Engineer: The target is ComE operon protein 2 from Oligella, possibly just one domain of it: MATETRELNKVRKFLKFIPTAEGLAEQSKDPSTKVGAIALDDDFNVRSVGYNGFPRGVDDNEAYYEDRETKYKRISHAEMNVVAQAARTGVSINGCTLLLTSLFPCSTCTKILIQAGIRRILAPNVKMGDVWRHEWEISKQLCKEAKVRVYGYNPLNPKEVQVII

The starting design is a 65-residue minibinder: SNLTLAQQQHVMLEEAQAAGLSAEEFRRQLRRFARRNASRMTAEDWRYYRFLMNAAPKILDGEAD

Here is the predicted structure of the unmutated complex.
Amino acid sequence: MATETRELNKVRKFLKFIPTAEGLAEQSKDPSTKVGAIALDDDFNVRSVGYNGFPRGVDDNEAYYEDRETKYKRISHAEMNVVAQAARTGVSINGCTLLLTSLFPCSTCTKILIQAGIRRILAPNVKMGDVWRHEWEISKQLCKEAKVRVYGYNPLNPKEVQVII
Amino acid sequence: SNLTLAQQQHVMLEEAQAAGLSAEEFRRQLRRFARRNASRMTAEDWRYYRFLMNAAPKILDGEAD
């Protein structure tokens, strides 16, 4: 109880960065889906950031965002871009907490986050459709095995936090 | 209604999920709701509006990130 309360209080401190992550999301050129992500250390220093978009230098004409199949193949996810930015700048995100403004990461992004040393993931927790729920079950199992803690926050009231893993 | 406008938007999402609406159909309904209520929308109501507009494809269409 006391240890769990201290952990949740720490999580709530990380969640104070939601407006910053939402501001990053607004940088995305995707007209329909804007996702922001921040990697924070245990002292609440911002170690890396990312938002979804086509990779650096890739043609980002609006027409490519309008065709769903083209966008899907060209987009780089916010979670992935956090790791790539850390690699590009040489700033380690080992041991960091990842804060997302969109749903929990897919299994591909989860694997990359684990390999980068992410220890905690915070994301909005809303009811998902069947396809996302299945994919999320895979991601949850990976996080459980890798001892990555996972928390869902209520986007209507971010002080409401659910322990997922 | 005793619900905030953000809470009413959440009910609209739940109804859209139950009805099997696409993200595009839900977004049209949400835009109409926001236009009708614009003078009463608080900063928190607009924040939740933006969250729903951004998340709808993943929630309703099952799109990957």
């Amino acid at each position: 109880m006391a240890t769990e309360t201290r952990e949740l209080n720490k999580v709530r401190k990380f969640l104070k960065f939601i407006p910053t992550a939402e501001g990053l999301a607004e940088q995305s050129k995707d007209p329909s889906t804007k996702v922001g992500a921040i990697a924070l250390d245990d002292d609440f220093n911002v170690r890396s950031v990312g938002y979804n978009g086509f990779p650096r230098g890739v043609d980002d004409n609006e027409a490519y965002y309008e065709d769903r199949e083209t966008k899907y193949k060209r987009i780089s996810h916010a979670e992935m871009n956090v790791v790539a930015q850390a690699a590009r700048t040489g700033v380690s995100i080992n041991g960091c907490t990842l804060l997302l403004t969109s749903l929990f990461p897919c299994s591909t992004c989860t694997k990359i986050l684990i390999q980068a040393g992410i220890r905690r993931i915070l994301a909005p927790n809303v009811k998902m459709g069947d396809v996302w729920r299945h994919e999320w079950e895979i991601s949850k199992q990976l996080c459980k095995e890798a001892k990555v803690r996972v928390y869902g926050y209520n986007p209507l009231n971010p002080k409401e936090v659910q322990v997922i893993i | 209604s005793n619900l905030t406008l953000a809470q009413q938007q959440h009910v609209m999402l739940e109804e859209a999920q139950a009805a099997g609406l696409s993200a595009e159909e839900f977004r049209r309904q949400l835009r109409r709701f926001a236009r009708r209520n614009a003078s009463r929308m608080t900063a928190e109501d607009w924040r939740y509006y933006r969250f729903l507009m951004n998340a709808a494809p993943k929630i309703l269409d099952g799109e990957a990130d």

How does it sit?

Analyst: Every structure and binding verdict here comes from computation, with no experimental data behind it. The binder's third helix lies across the target, with Arg47 pairing with target Glu22, Tyr48 against Pro155 and Leu156, and Phe51 against Pro124, Val126 and Pro155. Further along, binder Lys58 meets target Leu103 and Trp132, and Ile59 meets Val126. The first two helices add contacts through His10, Gln17 and Arg27.

Engineer: What happens with Ala38 to Arg together with Glu63 to Lys?

Analyst: Predicted affinity is higher, and this mutant becomes the best design so far. Position 38, in the second helix, has no lasting target contact either way. In the tail loop, Glu63 forms a salt bridge with target Arg68, whereas Lys63 sits near that like charge and rests against target Tyr72. Losing a salt bridge hardly explains a gain, and neither edit can be credited alone.

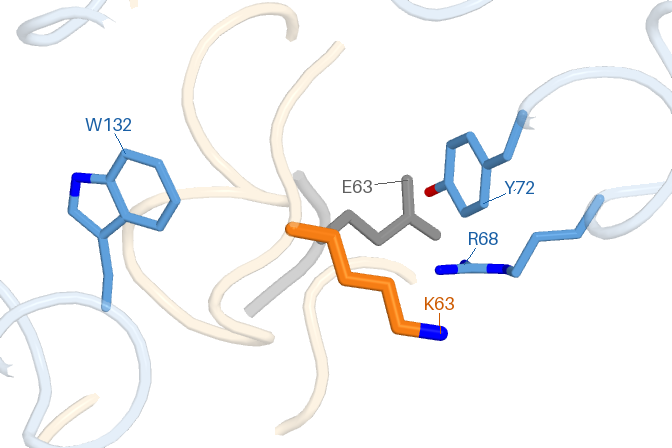
Glu63 to Lys near target Arg68, Tyr72 and Trp132, with the old side chain gray, the new one orange and target residues blue. In every panel, a dashed line is a polar contact in that particular model; the discussion ignores those that don't recur across predictions.

Engineer: Building on that, Met53 to Arg?

Analyst: Computed binding goes up, so the edit is carried forward. On the third helix, Met53 only grazes target Ser32, while arginine forms a salt bridge with target Glu26. The long, positive side chain probably supplies a partner for that acid. Binder Phe51 also picks up target Leu103.

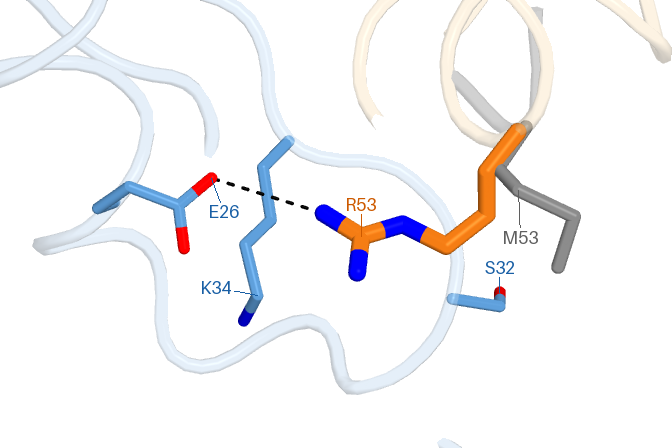
Met53 to Arg, with target Glu26, Ser32 and Lys34.

Engineer: And Phe51 to Ile?

Analyst: That is expected to hurt, so Phe51 stays. Isoleucine keeps target Pro124 and Pro155 but loses Leu103 and Val126, suggesting it is too short to span this hydrophobic patch. Other contacts shift too, and the Arg53 salt bridge disappears.

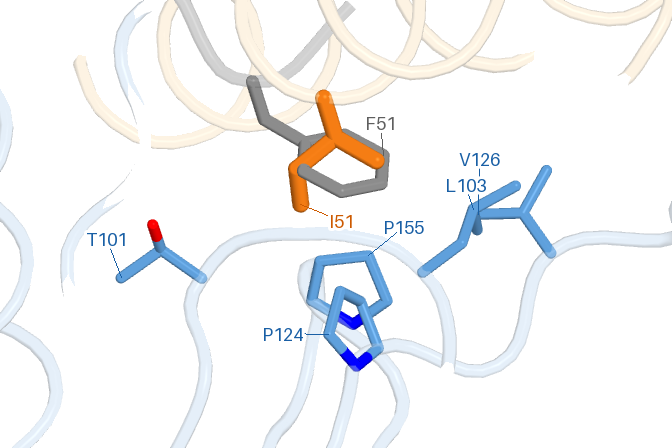
Phe51 to Ile among target Leu103, Pro124, Val126 and Pro155.

Engineer: What about Arg47 to Tyr with Gly62 to Phe?

Analyst: The pair is far inferior by the score and is dropped. Tyr47 lies against target Ile18, Glu22 and Pro155, but gives up the salt bridge to Glu22 and the hydrogen bond to Pro155's backbone. In the loop, Gly62 brushes target Val131 and Trp132, while Phe62 brushes Arg68. The whole binder shifts, and either edit could be responsible.

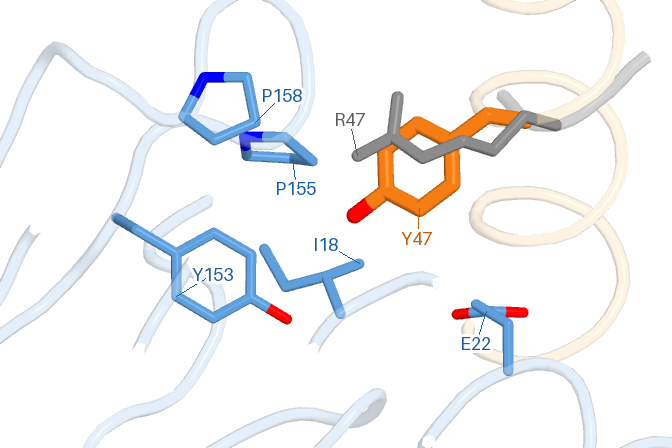
Arg47 to Tyr near target Ile18, Glu22 and Pro155.

Engineer: How does Ala55 to Phe fare?

Analyst: Predicted affinity is lower, and alanine is retained. Ala55, on the third helix, just reaches target Leu103, whereas the ring contacts Thr33, Val35, Thr101 and Ser102. Meanwhile binder Arg27 loses contacts with target Ser32 and Thr33, and Phe51 loses Leu103. The added bulk may push its neighbours out of place.

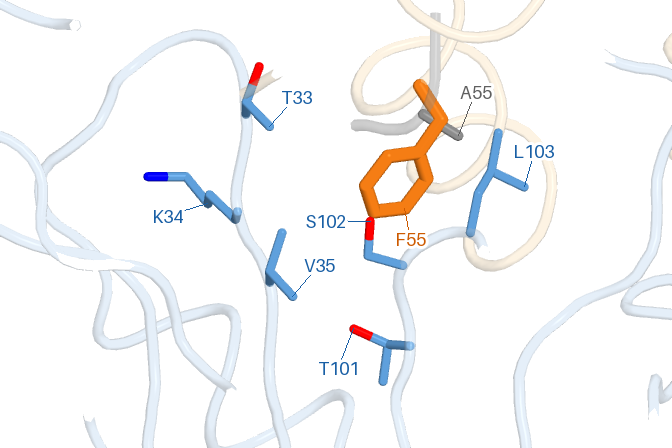
Ala55 to Phe, with target Thr33, Val35, Thr101, Ser102 and Leu103.

Engineer: Lys63 to Ile?

Analyst: Computed binding is about level, so Lys63 remains. Both side chains rest against target Tyr72, which suggests that a hydrocarbon surface serves here and the positive charge is dispensable.

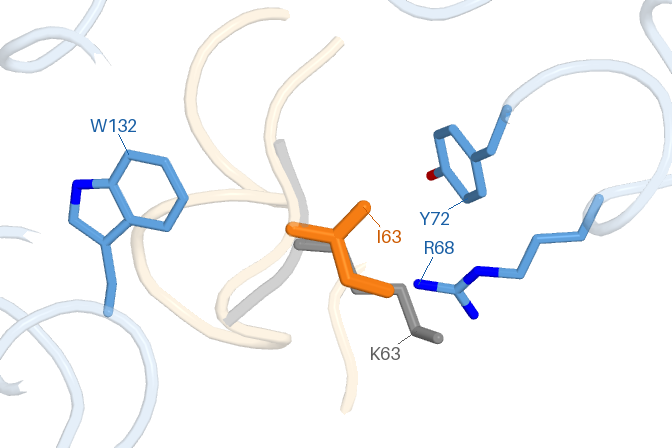
Lys63 to Ile near target Arg68, Tyr72 and Trp132.

Engineer: What does Arg50 to Pro do?

Analyst: Predicted affinity is much lower, and the edit is discarded. Arg50 makes only glancing contact with target Glu26, yet the mutant has no reliable placement on the target. Proline lacks the backbone hydrogen a helix needs, so it likely disrupts the third helix.

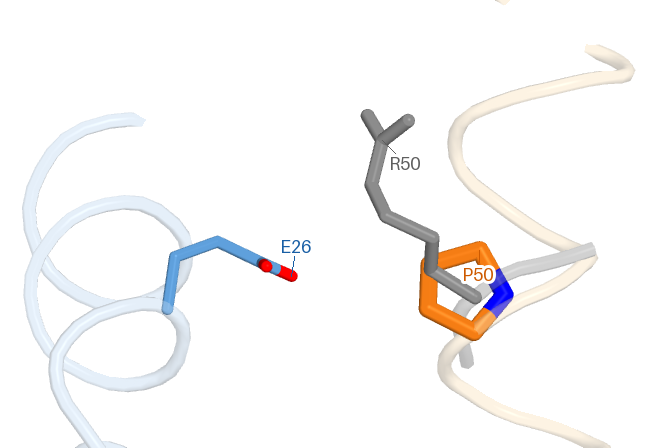
Arg50 to Pro, with target Glu26.

Engineer: And Tyr48 to Asp?

Analyst: Computed binding goes down sharply, so tyrosine stays. Its ring covers target Pro155 and Leu156, and with aspartate the predictions cannot settle on a bound arrangement. A short, charged side chain is presumably a poor match for that nonpolar surface.

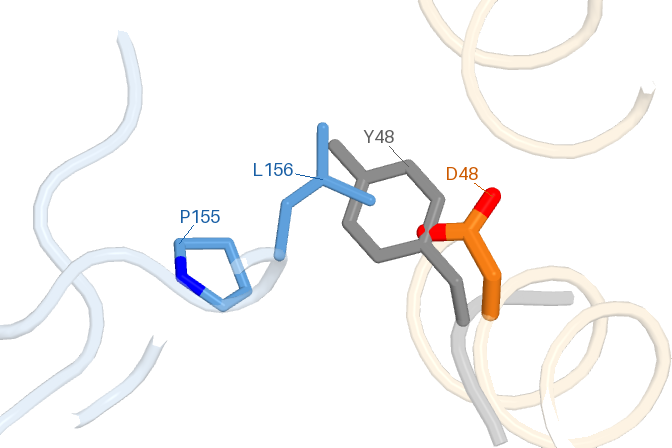
Tyr48 to Asp beside target Pro155 and Leu156.

Engineer: What about Lys58 to Glu?

Analyst: It is inferior by the score to the best design so far, and is not kept. Both residues touch target Leu103 and hydrogen-bond to its backbone, but glutamate loses Trp132, and binder Phe51 slips off Leu103. Lysine's longer, positive side chain may suit the tryptophan ring better.

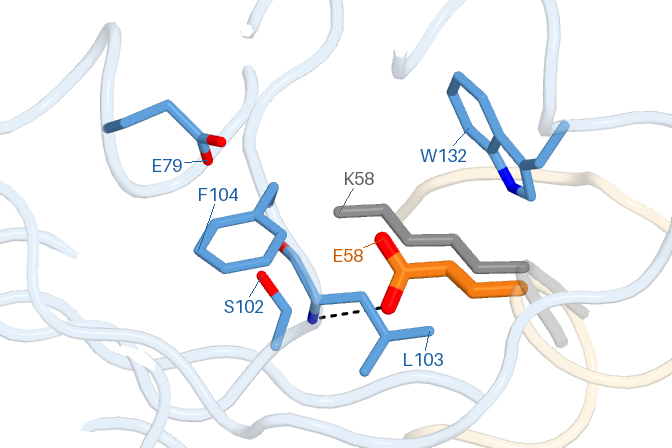
Lys58 to Glu near target Leu103 and Trp132.

Engineer: Phe51 to Leu?

Analyst: This is expected to hurt badly, and Phe51 is kept. Like isoleucine, leucine holds the two target prolines but misses Leu103 and Val126, so being hydrophobic seems insufficient. Binder Arg47 also loses its hydrogen bond to target Pro155. The contacts don't clearly explain why the drop is larger than with isoleucine.

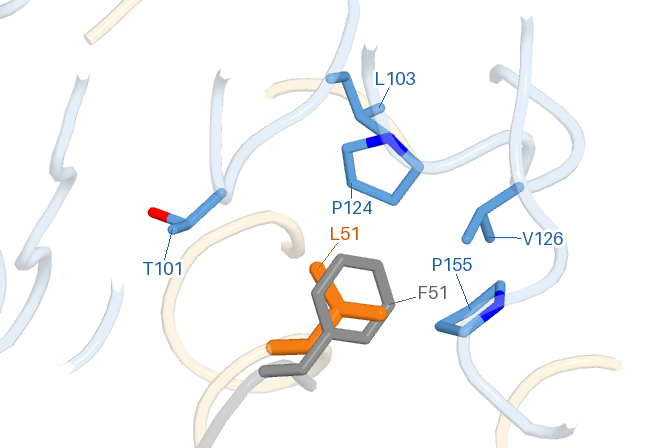
Phe51 to Leu among target Leu103, Pro124, Val126 and Pro155.

Engineer: In the first helix, Ala6 to Leu?

Analyst: Computed binding goes down, leaving Ala6 in place. Leucine turns a faint touch on target Leu156 into real packing, while binder Asp65, far along the chain, loses target Val35. That offers no clear cause, but it shows that an added hydrophobic contact need not help.

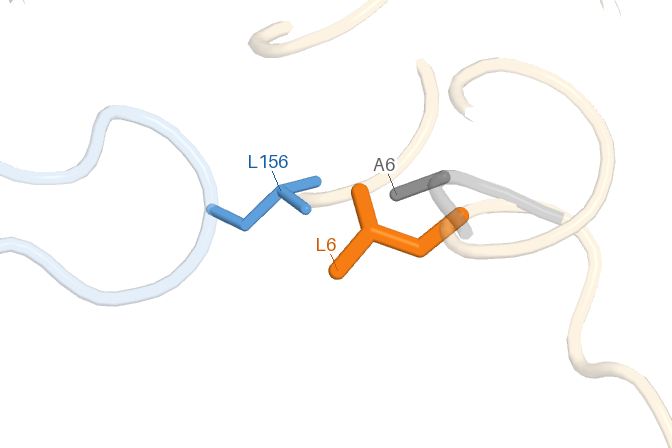
Ala6 to Leu beside target Leu156.

Engineer: How about Glu24 to Arg?

Analyst: Predicted affinity is essentially unchanged, and the edit is not adopted. Neither residue at this second-helix position holds a contact with the target, which probably explains why reversing the charge matters so little.

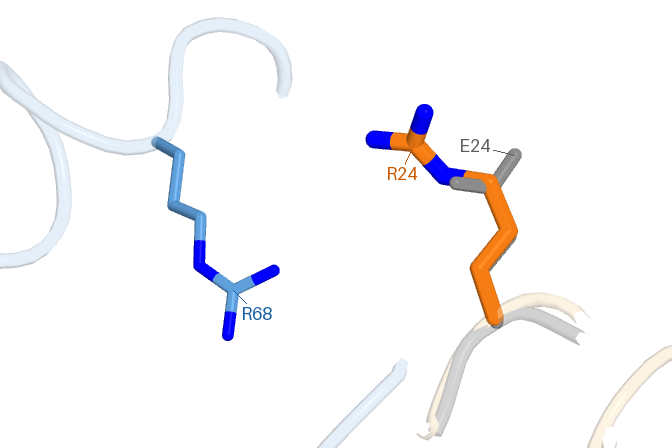
Glu24 to Arg, with target Arg68.

Engineer: Arg47 to Lys?

Analyst: The mutant is inferior by the score, so arginine stays. Lysine still touches target Glu22, but makes neither the salt bridge nor the hydrogen bond to Pro155's backbone. Arginine's longer reach and broad, hydrogen-bonding tip seem to matter beyond charge alone.

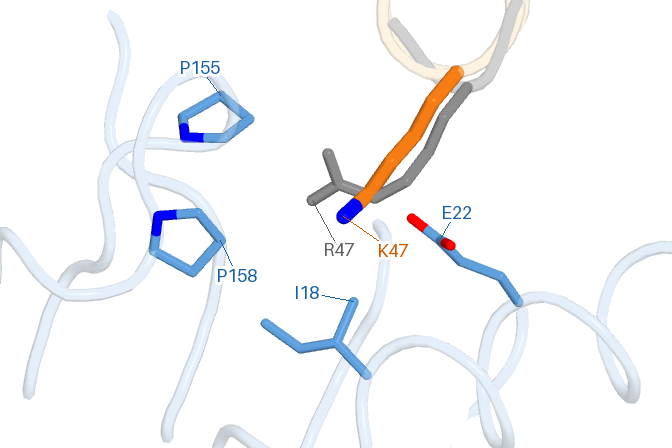
Arg47 to Lys near target Glu22 and Pro155.

Engineer: What comes of Ile59 to Leu?

Analyst: Predicted affinity is higher, making this the best design so far. Near the end of the third helix, both residues contact target Leu103 and Val126 and form a backbone hydrogen bond with Gly129. Binder Lys58 now bonds to Gly129's backbone instead of Leu103's, while Arg47 loses its packing on target Glu22 and its bond to Pro155. Leucine's shape may let the helix end settle better, though the contacts don't establish that.

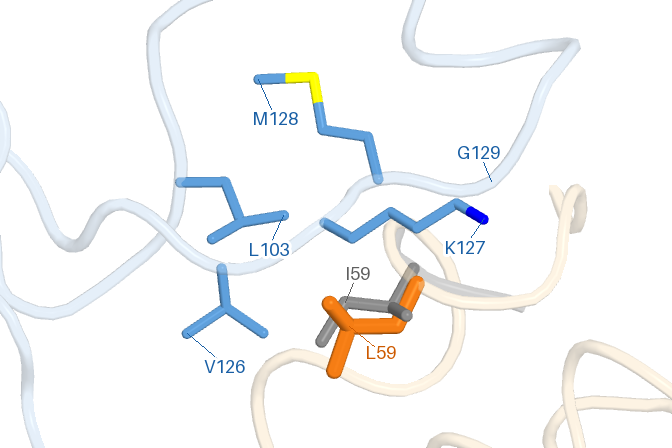
Ile59 to Leu, with target Leu103, Val126 and Gly129.

Engineer: On that design, Phe51 to Ala?

Analyst: Computed binding drops steeply, and the edit is set aside. The ring's contacts with target Leu103, Pro124, Val126 and Pro155 give way to no dependable binding position at all. A methyl group probably leaves the patch largely uncovered.

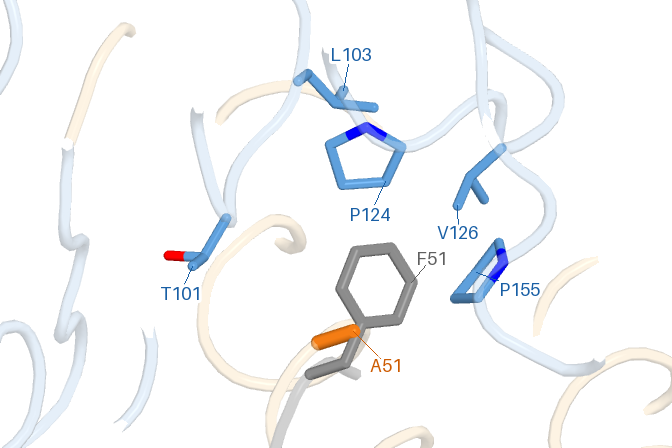
Phe51 to Ala among target Leu103, Pro124, Val126 and Pro155.

Engineer: And Lys58 to Phe?

Analyst: It is expected to hurt, so Lys58 remains. Phenylalanine preserves the contacts with target Leu103 and Trp132 and the backbone bond to Gly129, so these don't account for the loss. Since glutamate also does worse, lysine's positive charge may contribute.

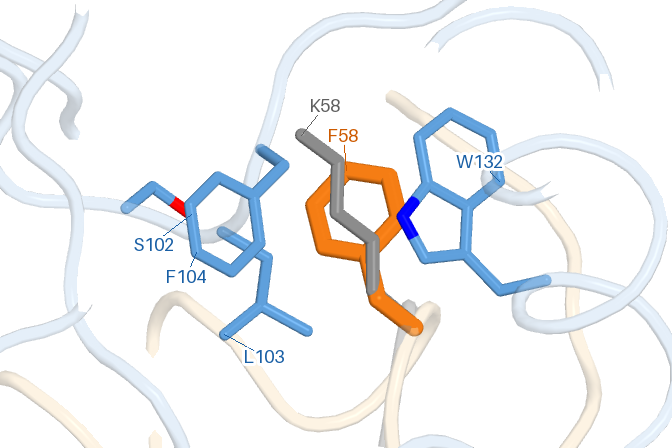
Lys58 to Phe near target Leu103 and Trp132.

Engineer: Which design is best overall?

Analyst: The one combining Ala38 to Arg, Met53 to Arg, Ile59 to Leu and Glu63 to Lys. Its predicted affinity is far higher than the starting design's, and its interface is modelled with confidence: SNLTLAQQQHVMLEEAQAAGLSAEEFRRQLRRFARRNRSRMTAEDWRYYRFLRNAAPKLLDGKAD

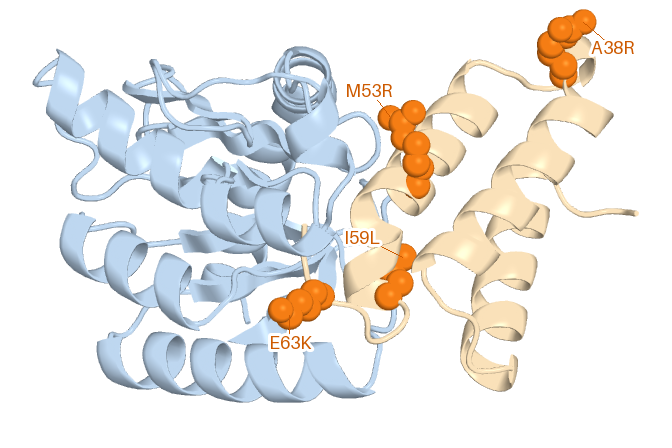
The final complex, with the target pale blue, the binder pale orange and side chains that differ from the start as orange spheres.

Engineer: So what does this target want from a binder?

Analyst: The predictions favor an unbroken third helix presenting large rings: Phe51 over target Leu103, Pro124, Val126 and Pro155, and Tyr48 over Pro155 and Leu156. They favor arginines at binder positions 47 and 53 to pair with target Glu22 and Glu26, lysine at 58 against Trp132, and leucine at 59 against Leu103 and Val126. Positions 24 and 63 tolerate the swaps tried. They disfavor smaller side chains at 51, aspartate at 48, proline at 50, lysine at 47, glutamate or phenylalanine at 58, and extra bulk at 6 or 55.